Target, a DUF5659 domain-containing protein from Arcobacteraceae: MNNKTTHLINILTQLLDGKKLSSIDIRASNSNQYFCTIKNNGIELIEVIKPNLTNRGYHLERRLNLSDDNLKKAKQYLDKLKGIV

Starting nanobody, numbered sequentially along its chain: QVQLVESGGGLVQAGDSLRLACAASGITVGSSIMGWFRQAPGKEREYIARILRKDGFTYYADSVKGRYTISRDNAKNTAYLQMNSLKPEDTANYYCAALKVSGDSSYDDYEEYWGQGTQVTVSS

A model of the two together, with the target as the first chain:
């Protein structure tokens, strides 16, 4: 399992757990790419612009859209990444 | 207002089964995303199972998959967790949770409610 797949599994698990995440919560360089990958797989994220703690610049806070269809898509994608069909 | 009351916990032996119940008032179980979580001493709270609103789709954490089953009875406004083949590592305080989701909100569009928990202790 490569590093990208490991990060995607970690992020999706936390999102399905109901957590709100941003790039600063992910211990990986250029972690915004993982959120883009999730969206490109048809999974809807609610994205909220938040100021950085320093008040210099901004980041996006993400959570799953909580519709039943979206939660199913997210779980199905997580299972696919884990090799569970 | 909203109350979630867990019951059915207790002390059991490894290999036993237990059925937890979560009786709800002030919220409709059939129109909420219902879930079960657990927390062992010194550990973070862990999600276990969730049942979705419309078609009752369920999903489970890997640690309990195949052993636990979440269900609901809309007429009794109650969610259940059937726990089979219990192991000592399943020892935890078990919480029922409800997510009431508004279809009209684009931000923080859910309300989260928690029960007080019910203790499950599995001795080897």
């Amino acid at each position: 399992m490569n590093n990208k797949t490991t990060h995607l599994i970690n992020i999706l698990t936390q999102l399905l757990d109901g957590k709100k995440l941003s790039s600063i919560d992910i211990r990986a360089s250029n972690s915004n790419q993982y959120f883009c990958t999730i969206k490109n797989n048809g999974i809807e994220l609610i994205e909220v612009i938040k100021p950085n703690l320093t008040n210099r610049g901004y980041h996006l806070e993400r959570r799953l859209n909580l519709s039943d269809d979206n939660l199913k898509k997210a779980k199905q994608y997580l299972d696919k990444l884990k090799g569970i069909v | 207002q909203v109350q979630l009351v867990e019951s059915g916990g207790g002390l059991v032996q490894a290999g036993d089964s237990l059925r937890l119940a979560c009786a709800a008032s002030g919220i409709t179980v059939g129109s909420s995303i219902m879930g079960w979580f657990r927390q062992a001493p010194g550990k973070e709270r862990e999600y276990i199972a969730r049942i979705l609103r419309k078609d009752g789709f369920t999903y489970y954490a890997d640690s309990v998959k195949g052993r636990y089953t979440i269900s609901r009875d809309n007429a009794k406004n109650t969610a259940y967790l059937q726990m089979n083949s219990l192991k000592p590592e399943d020892t935890a305080n078990y919480y029922c949770a409800a997510l009431k989701v508004s279809g009209d909100s684009s931000y923080d569009d859910y309300e989260e409610y928690w029960g007080q928990g019910t203790q499950v202790t599995v001795s080897s």

Every structure and binding outcome here is a computed prediction, with no experimental measurement behind it.

## Ser105Asp

The first variant puts a negative charge in the nanobody's CDR3 loop, where Ser105 has no steady contact with the target. With Ser105Asp included, the binder is predicted to track the starting design closely. The aspartate finds no partner either, which probably explains the indifference, and it is not kept.

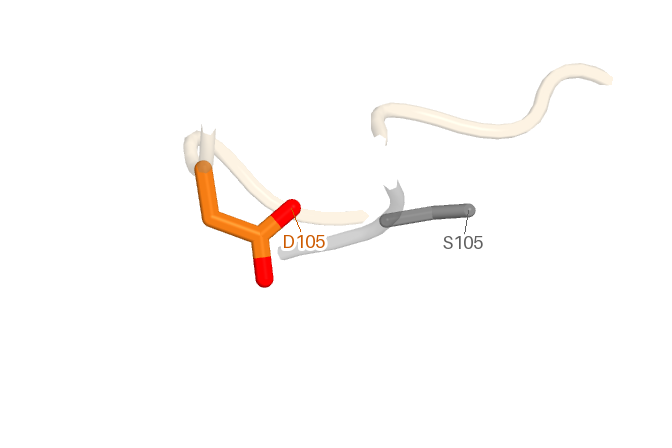
Ser105Asp, with the old side chain in gray and the new in orange; target residues, blue in these close-ups, are too distant to appear. The close-ups each come from a single predicted structure, whose polar contacts are dashed; the description keeps to bonds found in a majority of the models.

## Tyr110Pro

Tyr110, also in CDR3, rests against the target's Arg63 and Leu66. Once Tyr110Pro is introduced, the predicted interaction strengthens. Proline holds only Leu66, but the neighboring binder residue Asp109 gains a salt bridge to the target's Lys20. Proline restricts the backbone and may set the loop up for that pairing. This becomes the best design so far.

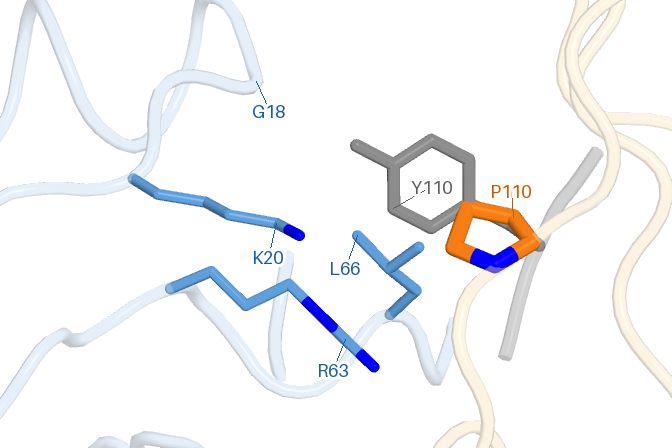
Tyr110Pro with the target's Lys20, Arg63 and Leu66.

## Gly30Ser/Ser106Val

Gly30 in CDR1 has no lasting target contact, while Ser106 in CDR3 hydrogen-bonds to the target's Asn65. Per the model, the pair probably leaves recognition intact. Ser30 makes no steady contact, and Val106 trades the hydrogen bond for a graze of the target's Ile46, Arg63 and Asn65. That bond seems dispensable, but neither replacement is kept.

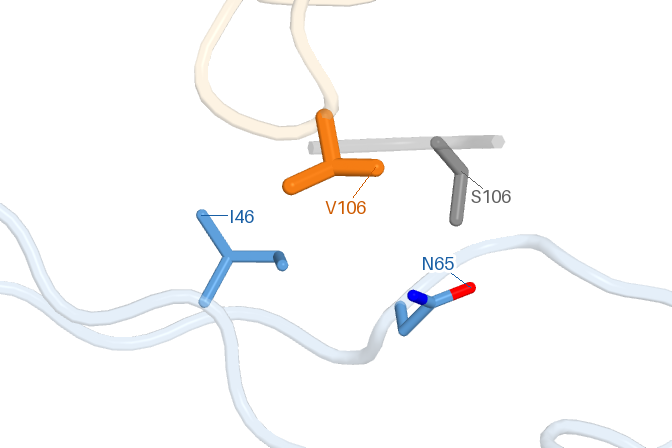
Ser106Val beside the target's Ile46 and Asn65.

## Arg50Phe/Asp55Pro

In CDR2, Arg50 hydrogen-bonds to the backbone of the target's Leu16 and Asp17. Asp55 forms a salt bridge with the target's Lys72, though it also sits near the like-charged Asp68.

This variant is expected to fall far short of the best design so far, and no reliable bound structure emerges. Phenylalanine's ring cannot donate those hydrogen bonds and proline has no charge, so either loss could be responsible.

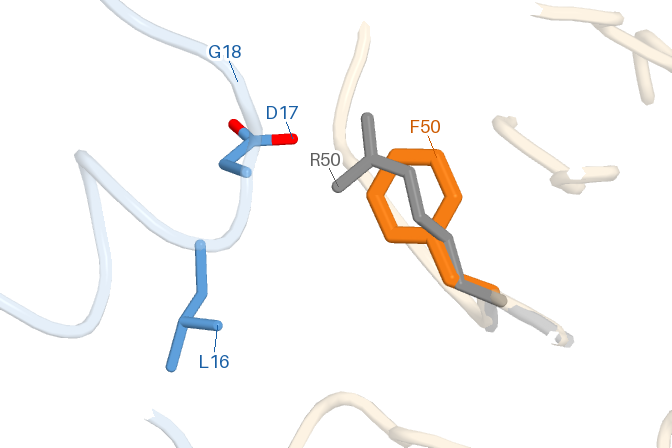
Arg50Phe overlaid on the earlier pose, near the target's Leu16, Asp17 and Gly18.

## Lys54His

Lys54 in CDR2 uses its backbone to hydrogen-bond to the target's Asp68. With histidine there, the modelled interaction weakens. His54 keeps the bond and adds packing against Asp68, but the binder's Arg53 loses its hydrogen bond to the backbone of the target's Leu66. The ring may nudge the loop out of place, costing more than the packing earns. Lysine stays.

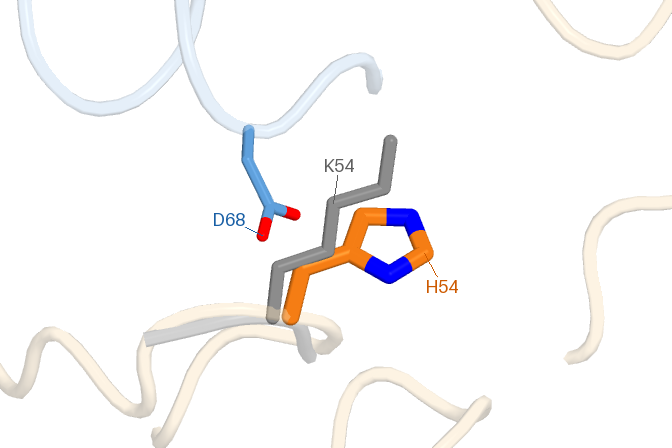
Lys54His next to the target's Asp68.

## Lys54Phe/Gly56Ile/Tyr107Ala/Pro110Tyr

Lys54 bonds through its backbone to the target's Asp68, while Gly56 has no steady contact. In CDR3, Tyr107 brushes the target's Ile46 and Arg63, and Pro110 sits on Leu66.

Per the model, these replacements probably impair recognition severely, leaving the binder's position uncertain. They undo the helpful proline and put another ring at 54. Both are plausible liabilities, though the blame cannot be divided.

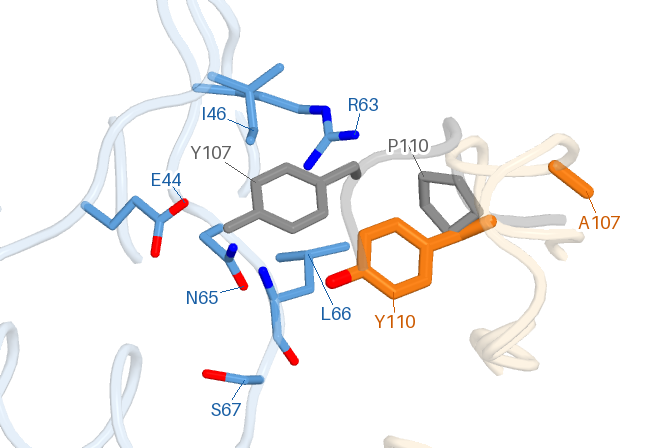
Pro110Tyr and Tyr107Ala overlaid on the earlier pose, near the target's Ile46, Arg63 and Leu66.

## Tyr107Val

Here Tyr107, with its light touch on the target's Ile46 and Arg63, changes alone. The variant is predicted to bind about as well as the best design so far. Valine skims the same residues, suggesting that the aromatic ring contributes little in this design. Tyrosine is retained.

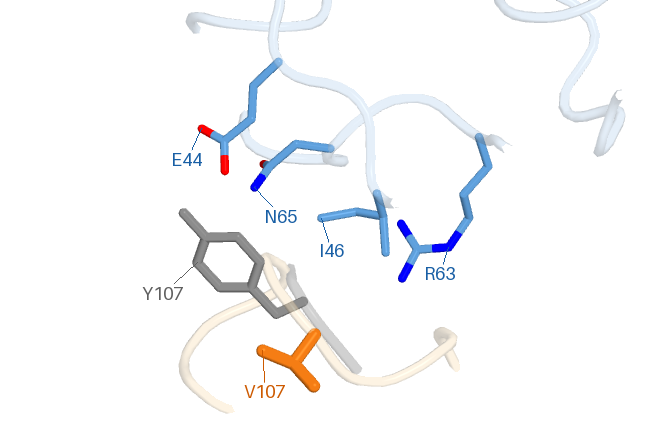
Tyr107Val with the target's Ile46 and Arg63.

## Arg50Lys/Leu99Ile

Arg50 bonds to the backbone of the target's Leu16 and Asp17, and Leu99 in CDR3 has no steady contact. Once both replacements are introduced, computed binding strengthens.

Lys50 keeps the bond to Leu16, and Ile99 just reaches the target's Leu66. Lysine preserves a positive donor suited to backbone carbonyls, but these small contact changes do not clearly explain the gain. Both replacements are carried forward.

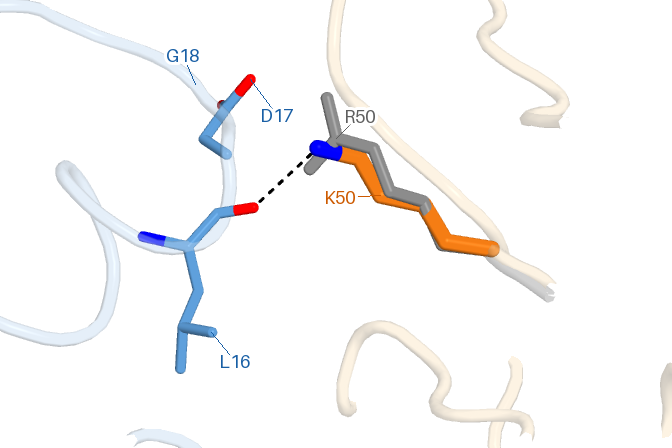
Arg50Lys beside the target's Leu16, Asp17 and Gly18.

## Leu52Ile/Tyr59Ser/Ser106Thr/Tyr107Trp

In CDR2, Leu52 lies against the target's helical Asp68, Leu71 and Lys72, and Tyr59 against Leu16 and Lys75. Ser106 now makes a backbone hydrogen bond to the target's Arg63, and Tyr107 packs against Ile46.

The model suggests much poorer recognition and cannot place the binder with confidence. Serine gives up Tyr59's broad packing surface, although altered branching at 52 or extra bulk in CDR3 could also matter.

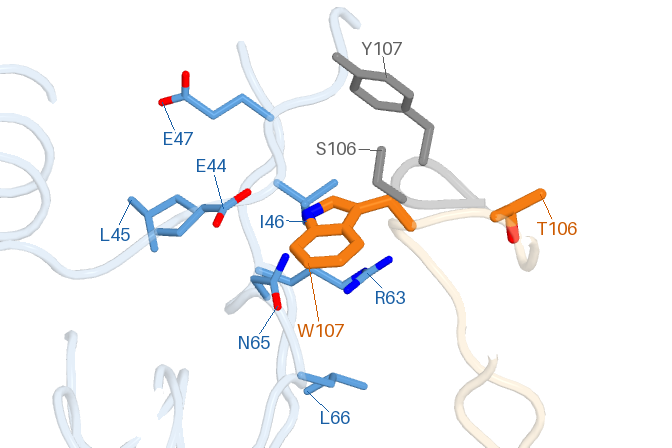
Tyr107Trp and Ser106Thr overlaid on the earlier pose, near the target's Ile46, Arg63 and Asn65.

## Tyr59Arg/Pro110Ala

Tyr59 leans on the target's Leu16 and Lys75, and Pro110 on Leu66. With this pair included, the binder is expected to trail the best design so far by a wide margin, with no dependable pose. Arginine would bring positive charge close to Lys75, while alanine would relax the CDR3 backbone. Either could hurt.

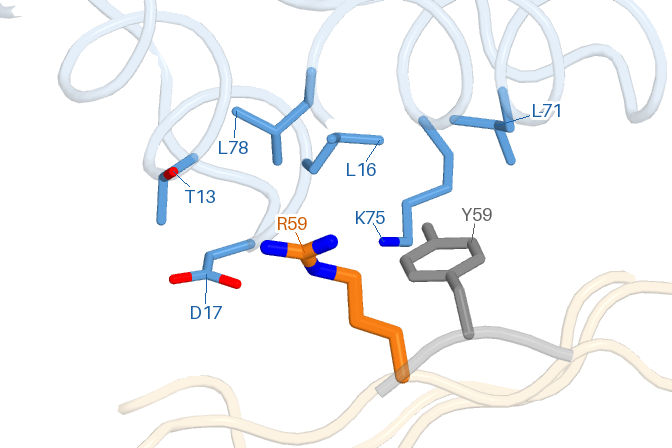
Tyr59Arg among the target's Leu16, Asp17, Leu71 and Lys75.

## Tyr59Phe

This replacement removes only the hydroxyl from the ring that contacts the target's Leu16 and Lys75. Once it is gone, the predicted interaction weakens. Phe59 keeps that packing and even adds the target's Leu71, so the contacts do not account for the loss. The hydroxyl apparently matters, perhaps because it suits a partly polar site. Tyrosine stays.

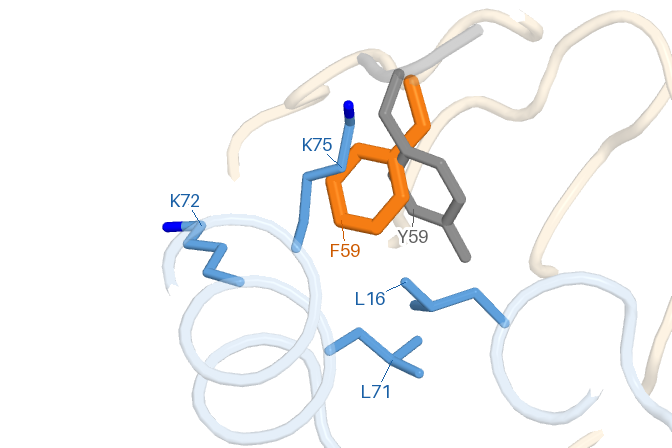
Tyr59Phe with the target's Leu16, Leu71, Lys72 and Lys75.

## Arg53Tyr/Lys54Gly/Tyr59Val/Tyr107Leu

Arg53 grips the target's Asp68 through a salt bridge and a backbone hydrogen bond, and also bonds to the backbone of Leu66. Lys54's backbone binds Asp68 too. Tyr59 covers the target's Leu16 and Lys75, and Tyr107 meets Ile46.

Per the model, recognition probably suffers badly, and no credible complex appears. Losing the charge at 53, loosening the backbone at 54 and shrinking 59 could each contribute.

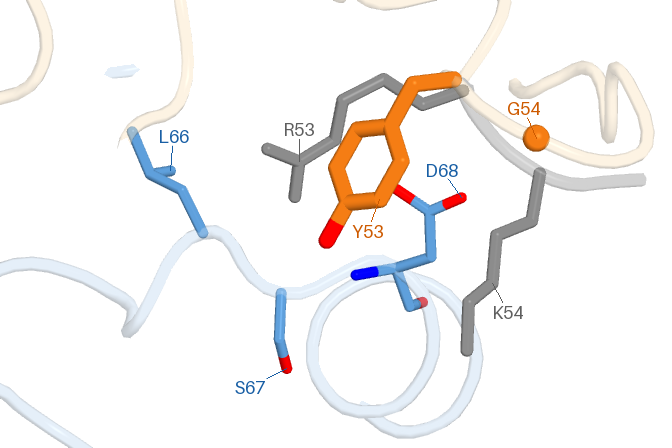
Arg53Tyr and Lys54Gly overlaid on the earlier pose, near the target's Leu66, Ser67 and Asp68.

## Ile33Met/Phe57Ser/Ser106Arg/Tyr107Glu

Ile33 in CDR1 grazes the target's Leu66 and Leu71, and Phe57 in CDR2 packs against Lys72. Ser106's backbone bonds to the target's Arg63, while Tyr107 rests on Ile46.

The variant is predicted to bind far less well than the best design so far, and its placement is unresolved. Serine cannot cover a lysine's hydrocarbon stem as phenylalanine does, and new charges near Ile46 may fit poorly, but neither effect is isolated.

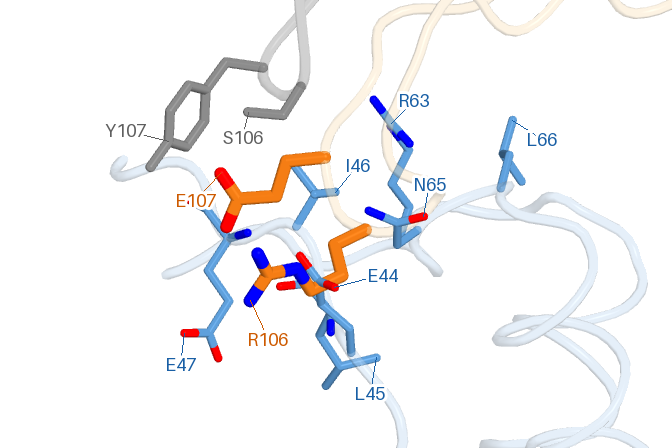
Ser106Arg and Tyr107Glu overlaid on the earlier pose, near the target's Glu44, Ile46 and Arg63.

## Gly30Ser/Val101Ala/Ser105Asp/Asp108Arg

Gly30 and Ser105 have no steady target contacts. In CDR3, Val101 packs against the target's Leu66, and Asp108 hydrogen-bonds through its backbone to Arg63. With these replacements in place, the modelled interaction strengthens, and all four are carried forward.

Ser30, Ala101 and Asp105 make no lasting contact, while Arg108 keeps the backbone bond despite the charge reversal. Elsewhere, the binder's Tyr59 gains a hydrogen bond to the backbone of the target's Leu16, offering a role for its hydroxyl. The binder may be settling slightly differently, though no single replacement can take the credit.

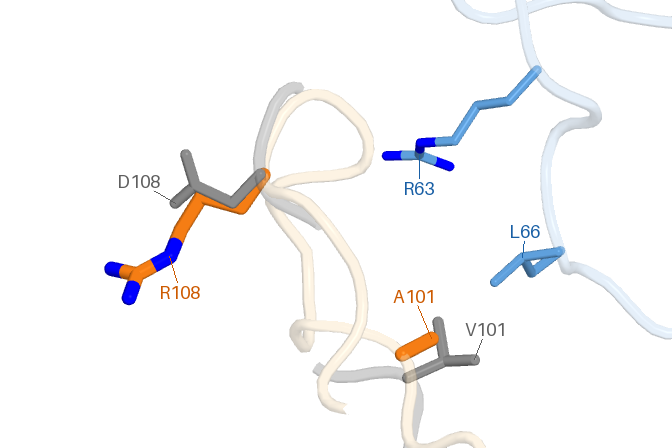
Asp108Arg and Val101Ala with the target's Arg63 and Leu66.

## Leu52Tyr/Asp55Tyr/Tyr59Phe/Arg108Tyr

Leu52 nestles against the target's Asp68 and Leu71, and Asp55 pairs with Lys72. Tyr59 bonds to the target's Leu16 and packs against it and Lys75, while Arg108's backbone binds Arg63.

The model indicates sharply impaired recognition, without a trustworthy pose. Tyr59Phe was already unfavorable alone, and here a salt bridge is also sacrificed and position 52 may be overcrowded.

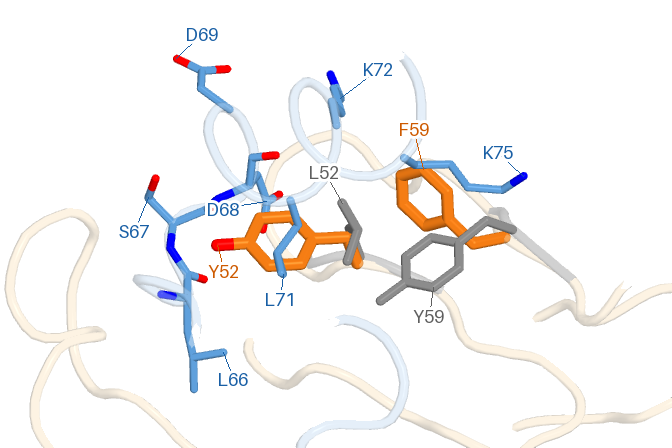
Leu52Tyr and Tyr59Phe overlaid on the earlier pose, near the target's Asp68, Leu71, Lys72 and Lys75.

## Leu52Glu/Asp109Ala

Leu52 contacts the target's Asp68 and Leu71, and Asp109 forms salt bridges with Lys20 and Arg63. With this pair, the binder is expected to fall well behind the best design so far, and its pose becomes unreliable. Glutamate would put a negative charge beside Asp68, and alanine cannot make salt bridges, so both are suspects.

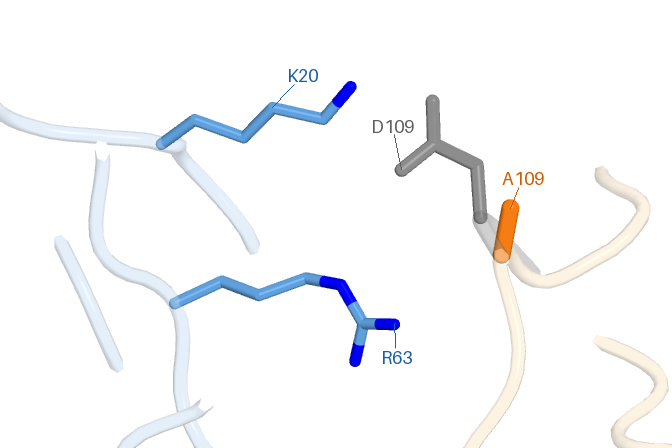
Asp109Ala overlaid on the earlier pose, near the target's Lys20 and Arg63.

## Lys50Leu/Arg53Lys/Tyr59Gln/Pro110Leu

Lys50 now bonds to the backbone of the target's Leu16 and Asp17, and Arg53 engages Leu66 and Asp68. Tyr59 holds the target's Leu16 and Lys75, and Pro110 packs against Leu66.

Once these replacements are introduced, predicted binding weakens greatly, with no convincing complex. The donor at 50, the ring at 59 and the rigidity at 110 all vanish together, so this says little about lysine at 53.

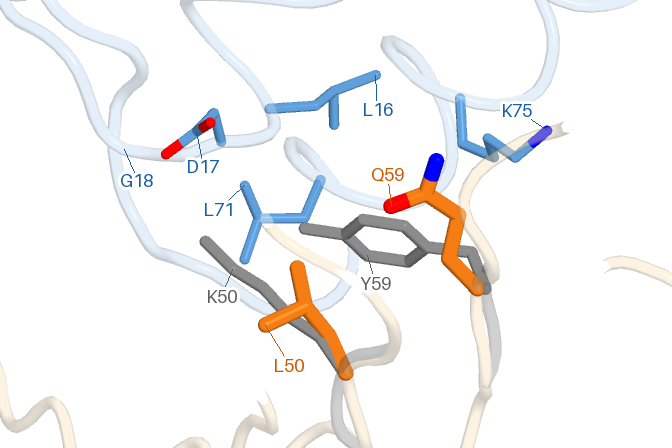
Tyr59Gln and Lys50Leu overlaid on the earlier pose, near the target's Leu16, Asp17 and Lys75.

## Lys54Arg/Phe57Gln

Lys54's backbone bonds to the target's Asp68, and Phe57 lies along Lys72. Per the model, this pair probably damages recognition heavily, and the binding geometry is left unsettled. Losing the ring against Lys72 is a plausible cause, but position 54 was sensitive to histidine, so arginine cannot be assumed harmless.

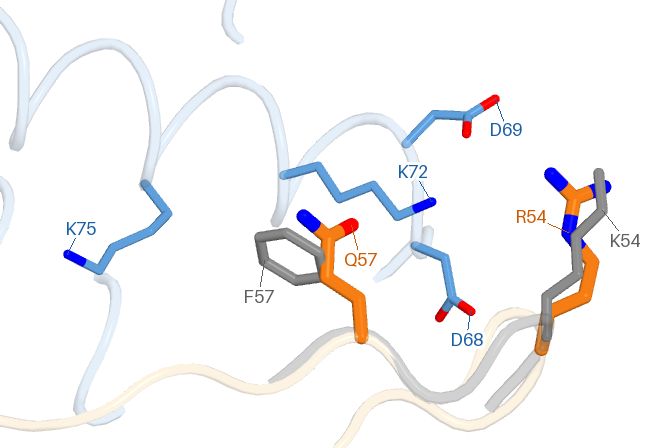
Lys54Arg and Phe57Gln overlaid on the earlier pose, near the target's Asp68 and Lys72.

## What this target wants

The best design overall carries Gly30Ser/Arg50Lys/Leu99Ile/Val101Ala/Ser105Asp/Asp108Arg/Tyr110Pro. It is predicted to bind far better than the starting nanobody, with a confidently modelled interface.

Its sequence is: QVQLVESGGGLVQAGDSLRLACAASGITVSSSIMGWFRQAPGKEREYIAKILRKDGFTYYADSVKGRYTISRDNAKNTAYLQMNSLKPEDTANYYCAAIKASGDDSYRDPEEYWGQGTQVTVSS

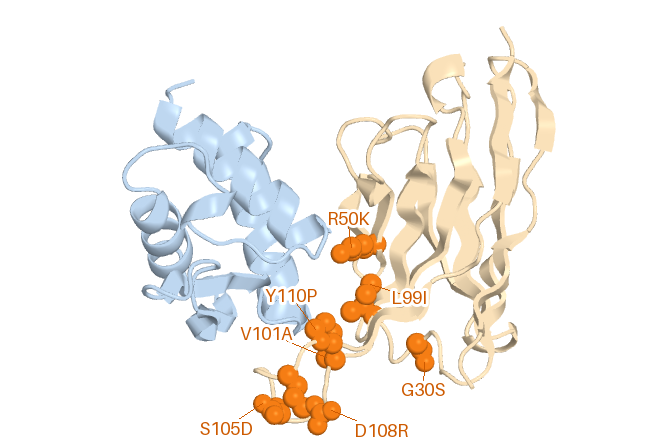
The final complex, with the target in pale blue, the binder in pale orange and side chains changed from the start as orange spheres.

The predictions favor a CDR2 that matches the target's helices in both charge and shape. That means a positive donor at 50 for the backbone of the target's Leu16 and Asp17, Arg53 and Lys54 at the target's Asp68, and Asp55 opposite its Lys72. The binder's Leu52 and Phe57 supply nonpolar packing, and position 59 prefers tyrosine, hydroxyl included. From the framework, Tyr47 meets the target's Asp17 and Asp62 pairs with its Lys82, though neither was varied.

In CDR3, the predictions favor Pro110 against the target's Leu66 and an acidic side chain at 109 for its Lys20 and Arg63. Binder positions 106 and 108 hold Arg63 through their backbones, and 30, 105, 106 and 107 tolerated some change.

The clearest things to avoid are histidine at 54 and phenylalanine at 59, each of which added a contact yet lowered predicted binding. Stripping out CDR2's rings or charges, or losing Asp109 or Pro110, also looks risky, although the large predicted losses all came from combined replacements.